The starting design was a 91-residue helical minibinder directed at a type II toxin-antitoxin system VapC family toxin from Cyclobacterium.

Target sequence: MKYLIDTHILLWYMVGDNRITQDTQTKIENIDNTVFLSNASLWEIAIKLNIGKLKLKGSLTDLEEYLNQKGFIILEFNFEDLETLQTLPFHHQDPFDRMIVSQAKSKSLEIITNDIQVLKYFG

Starting design: QKFSRMSMWEFFKLVIKIEIKAMKKRGLDDLIDDYFNQVFDALSGFGEDDEEEKEEFKKLLEKFKKNGGSDEELEKLLKFLEKLFKKNFNQ

Co-folded model of the target and the binder:
């Protein structure tokens, strides 16, 4: 199975937050699954760290090493994703969420999220 | 692959332009305020000095809407947001 996790799922997974369900943890940790992370999520994290709205243990280099060690695959946002974004209905206006949703749709990835606004894009 | 080397801001600017164009084409102009407010919030640090920046942002957004979302007023908004981005990432 190929999954795309959103930014909050990543952050909660990193610290062992109880908001990560056993089902979600199993999906992330099963070696037969491929788990993707959008570069939009990395961008969102970098911005929030710089403006003081997010606190992480360690550096952005430590984050990069963590992601590599855990086998997350980083998806670069591209023009195929932009074509999907051009036609995406407006269920909400969060630009990072909409970028991530566009990637999930254009690449046929199953999204892992707890955000009910994001889930609206998938029926 | 040439486009995968765009700076973070250049790519985000392209996303903003596409989203604004889509909202206007679909008659969803009433969503533009909320969209730009979320962009501003994502790029700003919240401190005492933010009041002046927020007021300037609001004036630019009002001009953009008043002029029917012209390319010229959009570019002024984007230059303001670029300055905000660079301020918060270059300090």

Binder helix 1 lay along a largely hydrophobic surface that included target W43, F77, L82, F90 and M99, with a salt bridge from binder E19 to target R98. Helix 2 covered target F90 and Q93 to P95, while the end of helix 4 met target I47, N50 and I51. All structures and binding outcomes were estimated by computation, and none was measured. Each round changed the binder and compared it with the baseline, the best design up to that point.

## Round 1

V15I+E19K was predicted to weaken binding greatly. In helix 1, V15 had touched target M99, and E19 had rested against target L85 and F90 while pairing with R98. The variant could not be placed reliably. Lysine would put a positive charge beside that arginine, a plausible cause, although the bulkier isoleucine may have contributed.

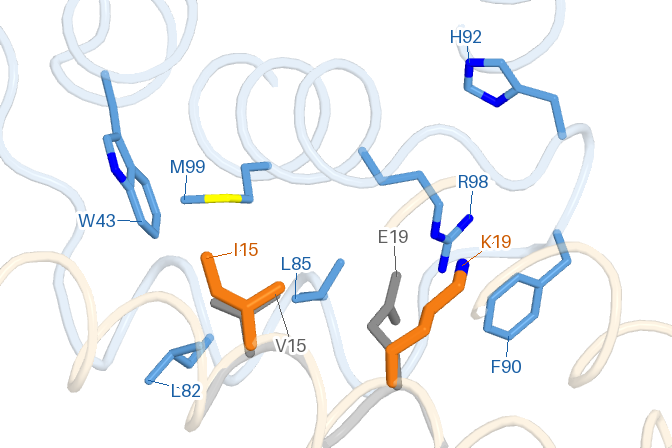
V15I+E19K overlaid on the earlier pose near target F90, R98 and M99, with old side chains gray, new ones orange and target residues blue. These views use one predicted model apiece and draw its polar contacts as dashes; a bond that most other predictions lack is treated as absent in the text.

## Round 2

F89N left predicted affinity about the same. The phenylalanine, in a loop after helix 4, had contacted target I47 and N50. Asparagine gave up I47 but hydrogen-bonded to N50, and binder F85 reached I47 instead, perhaps balancing the loss.

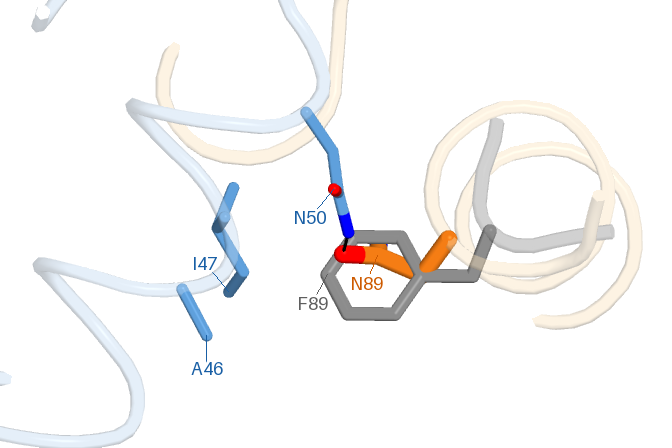
F89N with target A46, I47 and N50.

## Round 3

F3L+F12L made no clear difference to predicted binding. Position 3, in the opening loop, exchanged target F79 for N78 and L82. In helix 1, the shorter L12 lost its hold on target P95, while binder F85 gained target I47. The baseline remained the starting design.

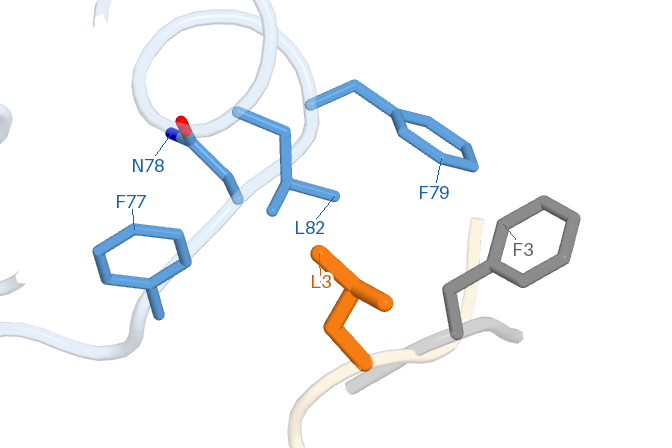
F3L with target F77, N78, F79 and L82.

## Round 4

Predicted affinity decreased with E19G+S44Y. Glycine removed the salt bridge to target R98 and most of the neighboring contact, and it generally destabilizes helices. Loop position 44 only grazed the target as either serine or tyrosine, making E19G the likelier cause.

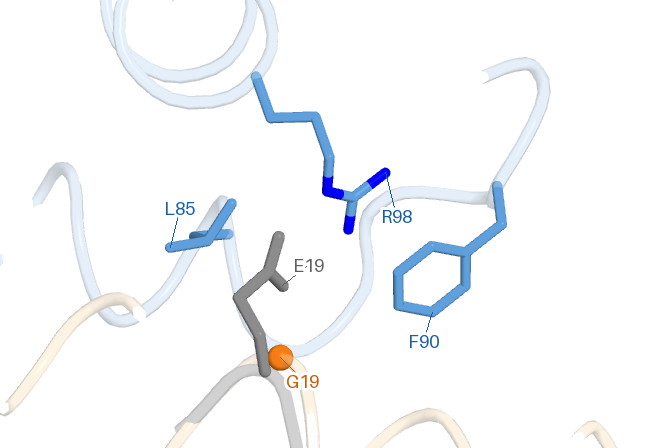
E19G with target L85, F90 and R98.

## Round 5

F85M gave a better predicted binder and became the baseline. Neither side chain at this helix 4 position kept a consistent target contact, so the contacts did not explain the gain.

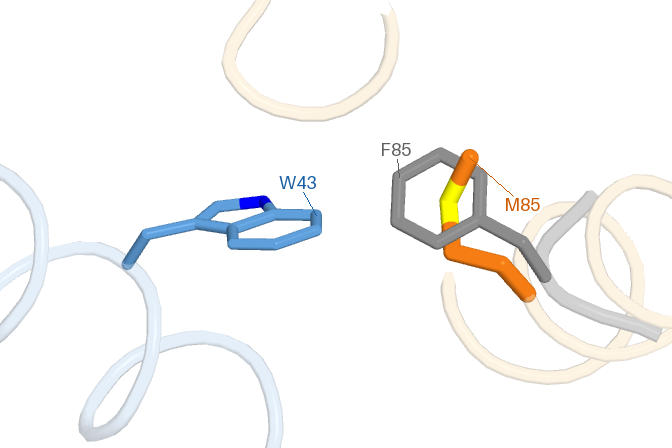
F85M with target W43.

## Round 6

V15A+I18V was predicted to strengthen binding, and both changes were kept. In helix 1, V15 had touched target F77, L85 and M99, whereas alanine retained only M99. V18 preserved the isoleucine's contacts with target L82 and Q86 and added L85. Binder M6 and M8 also reached target F79 and N39, respectively. Smaller side chains may have let the helix seat better, but neither change was tested alone.

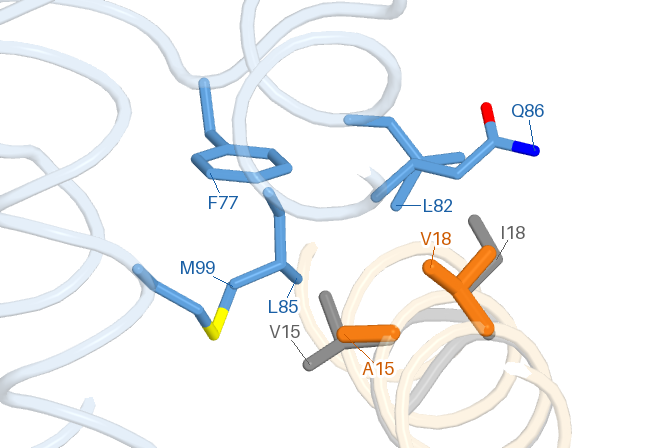
V15A+I18V with target F77, L82, L85, Q86 and M99.

## Round 7

With Q38E+F46V, predicted affinity was essentially unchanged. In helix 2, glutamate engaged target Q93 and D94 more fully than glutamine had, but its negative charge so close to D94 may have offset that. Valine maintained loop position 46's contact with target K53.

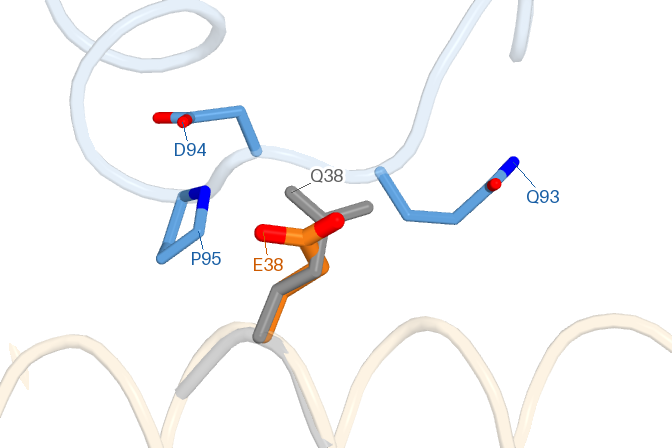
Q38E with target Q93, D94 and P95.

## Round 8

L28Q was neither a better nor a poorer predicted binder. The helix 2 leucine had leaned on target F90, which the polar glutamine only brushed, suggesting that this contact was dispensable.

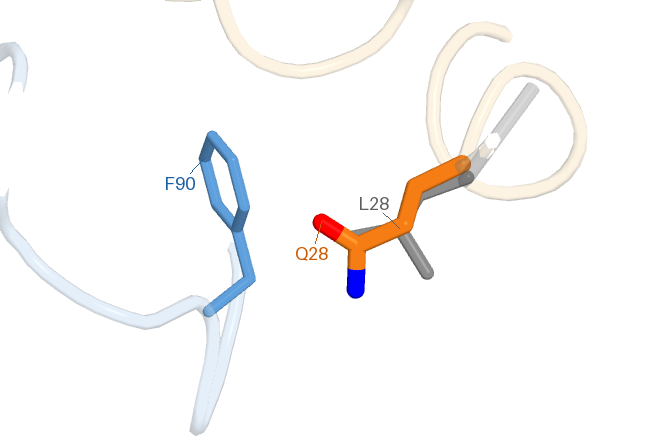
L28Q with target F90.

## Round 9

F11W+F89M increased predicted affinity and became the baseline. In helix 1, tryptophan kept the phenylalanine's contacts with target F77, N78 and F79 and added a hydrogen bond to the F77 backbone. Its indole NH offers a donor that phenylalanine lacks. M89 retained the contacts with target A46, I47 and N50. The new bond was a plausible source of the gain, though the two changes were not separated.

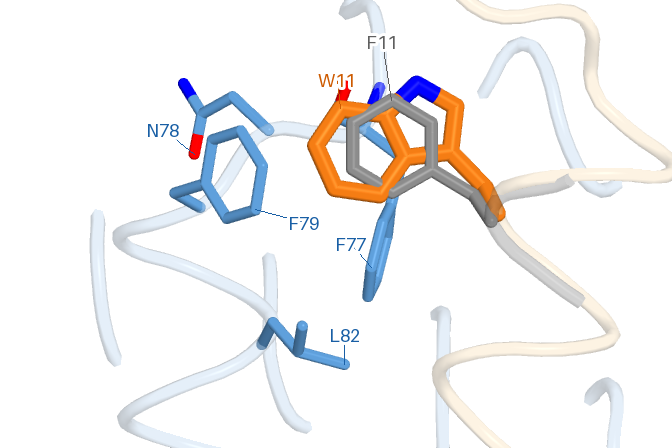
F11W with target F77, N78, F79 and L82.

## Round 10

Q1R had no evident effect on predicted binding. Neither glutamine nor arginine at the binder's N-terminus engaged the target consistently, leaving the added charge without a steady partner.

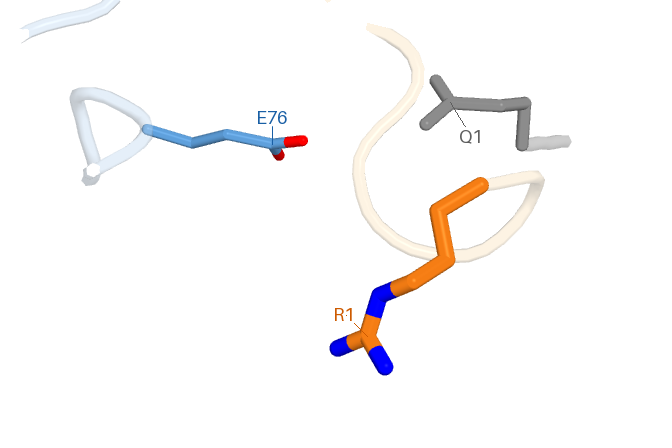
Q1R with target E76.

## Round 11

E19A+L28V was a poorer predicted binder. Alanine lost the salt bridge to target R98 and the contact with L85, and both new residues made only glancing contact with target F90. Because loosening position 28 had been tolerated in round 8, the loss of glutamate was the more likely explanation. Alanine favors helices, so helix destabilization seemed an unlikely cause here.

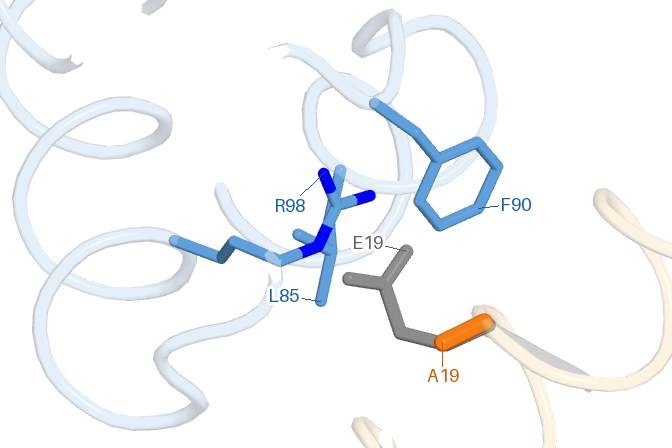
E19A with target L85, F90 and R98.

## Round 12

F12Y was predicted to weaken binding. Both rings sat against target W43, P95, F96 and M99, so no lost contact accounted for the result. This hydrophobic pocket may have buried the tyrosine hydroxyl without a partner, or lacked room for it. Either would fit the earlier tolerance of the smaller, nonpolar leucine alongside F3L.

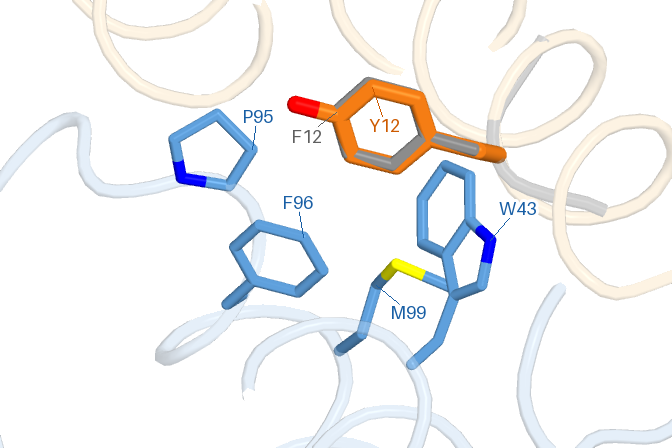
F12Y with target W43, P95, F96 and M99.

## Round 13

Predicted affinity held steady with F3W. In this baseline, loop residue F3 had no persistent target contact, and the larger ring found none either.

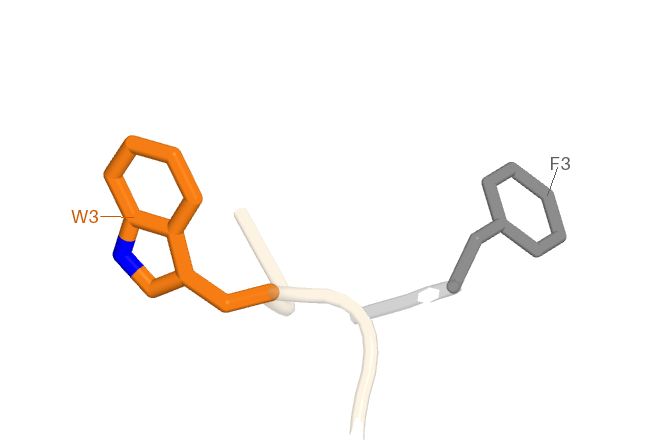
F3W, with the old binder overlaid on the new pose and no target residue near enough to draw.

## Round 14

D41Y produced a comparable predicted binder. In helix 2, D41 had formed a backbone hydrogen bond with target K53, which tyrosine merely skimmed. Binder S44 also lost its bond to K53, suggesting that these links contributed little.

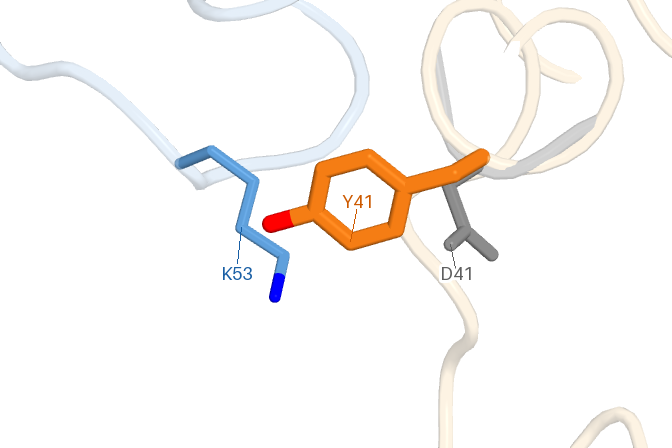
D41Y with target K53.

## Round 15

D41E+N88S scarcely altered predicted affinity. Glutamate likewise lost the hydrogen bond to target K53 despite preserving the charge. In helix 4, N88 had contacted target I51, while the shorter serine lay only lightly against N50 and I51.

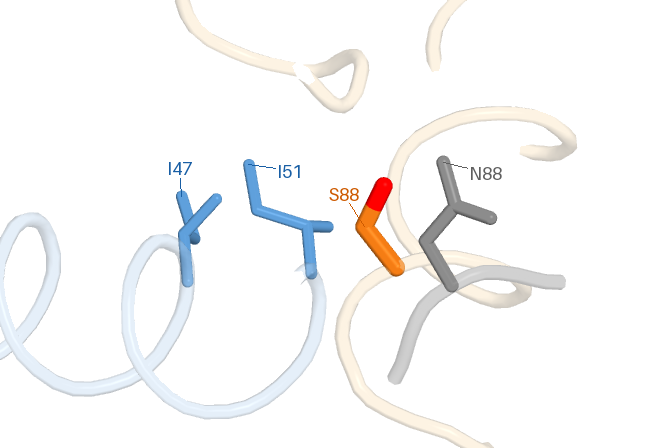
N88S with target I47 and I51.

## Round 16

M23I+E52K was predicted to bind about as well as the baseline. Isoleucine preserved the methionine's hydrophobic contact from helix 1 to target F90. Position 52, in helix 3, had no lasting target contact with either charge.

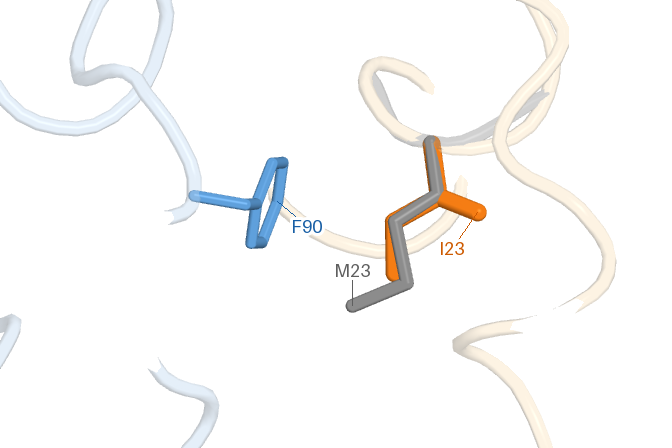
M23I with target F90.

## Round 17

R5F left predicted binding much as it was. In the opening loop, a salt bridge to target E76 gave way to contacts with target W43, A46 and I47, including a backbone hydrogen bond to W43. Binder F3 gained target L42, W43 and L60, but M6, F12 and S44 each lost an interaction. The loop apparently rearranged without net benefit.

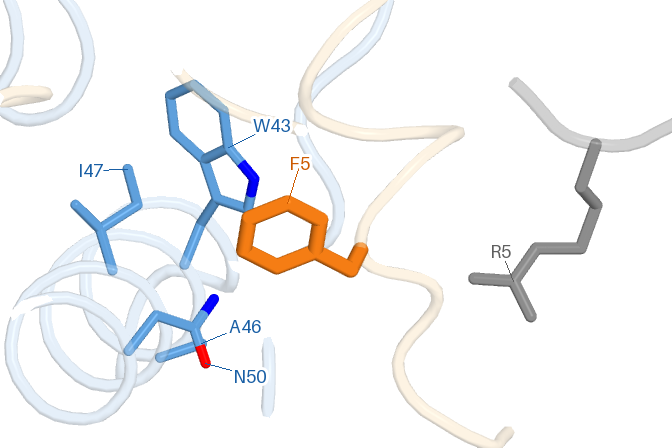
R5F with target W43, A46, I47 and N50, the old binder overlaid on the new pose.

## Final design

The best design came from round 9 and carried F11W+V15A+I18V+F85M+F89M. It was a far better predicted binder than the start, with a confidently modelled interface.

Final sequence: QKFSRMSMWEWFKLAIKVEIKAMKKRGLDDLIDDYFNQVFDALSGFGEDDEEEKEEFKKLLEKFKKNGGSDEELEKLLKFLEKLMKKNMNQ

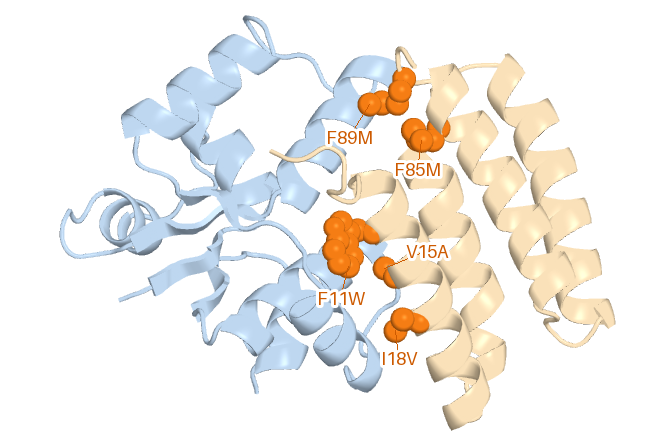
The final complex, with the target pale blue, the binder pale orange and side chains that differ from the start as orange spheres.

## What the target wants

The predictions favored an interface carried by binder helix 1. They supported glutamate at 19 against target R98, phenylalanine at 12 in the pocket of target W43, P95, F96 and M99, and compact nonpolar residues at 15 and 18 near target M99 and L82. Tryptophan at 11, bonded to the target F77 backbone, was favored together with methionine at 89. Methionine at 85 helped for reasons the contacts did not reveal.

The predictions argued against tyrosine at 12 and against lysine, glycine or alanine at 19, although those three were tested only alongside other changes. The substitutions tried in the opening loop and at binder positions 23, 28, 38, 41, 46, 52 and 88 made little predicted difference, so the fit and charge of helix 1 appeared to matter more than extra contacts around it.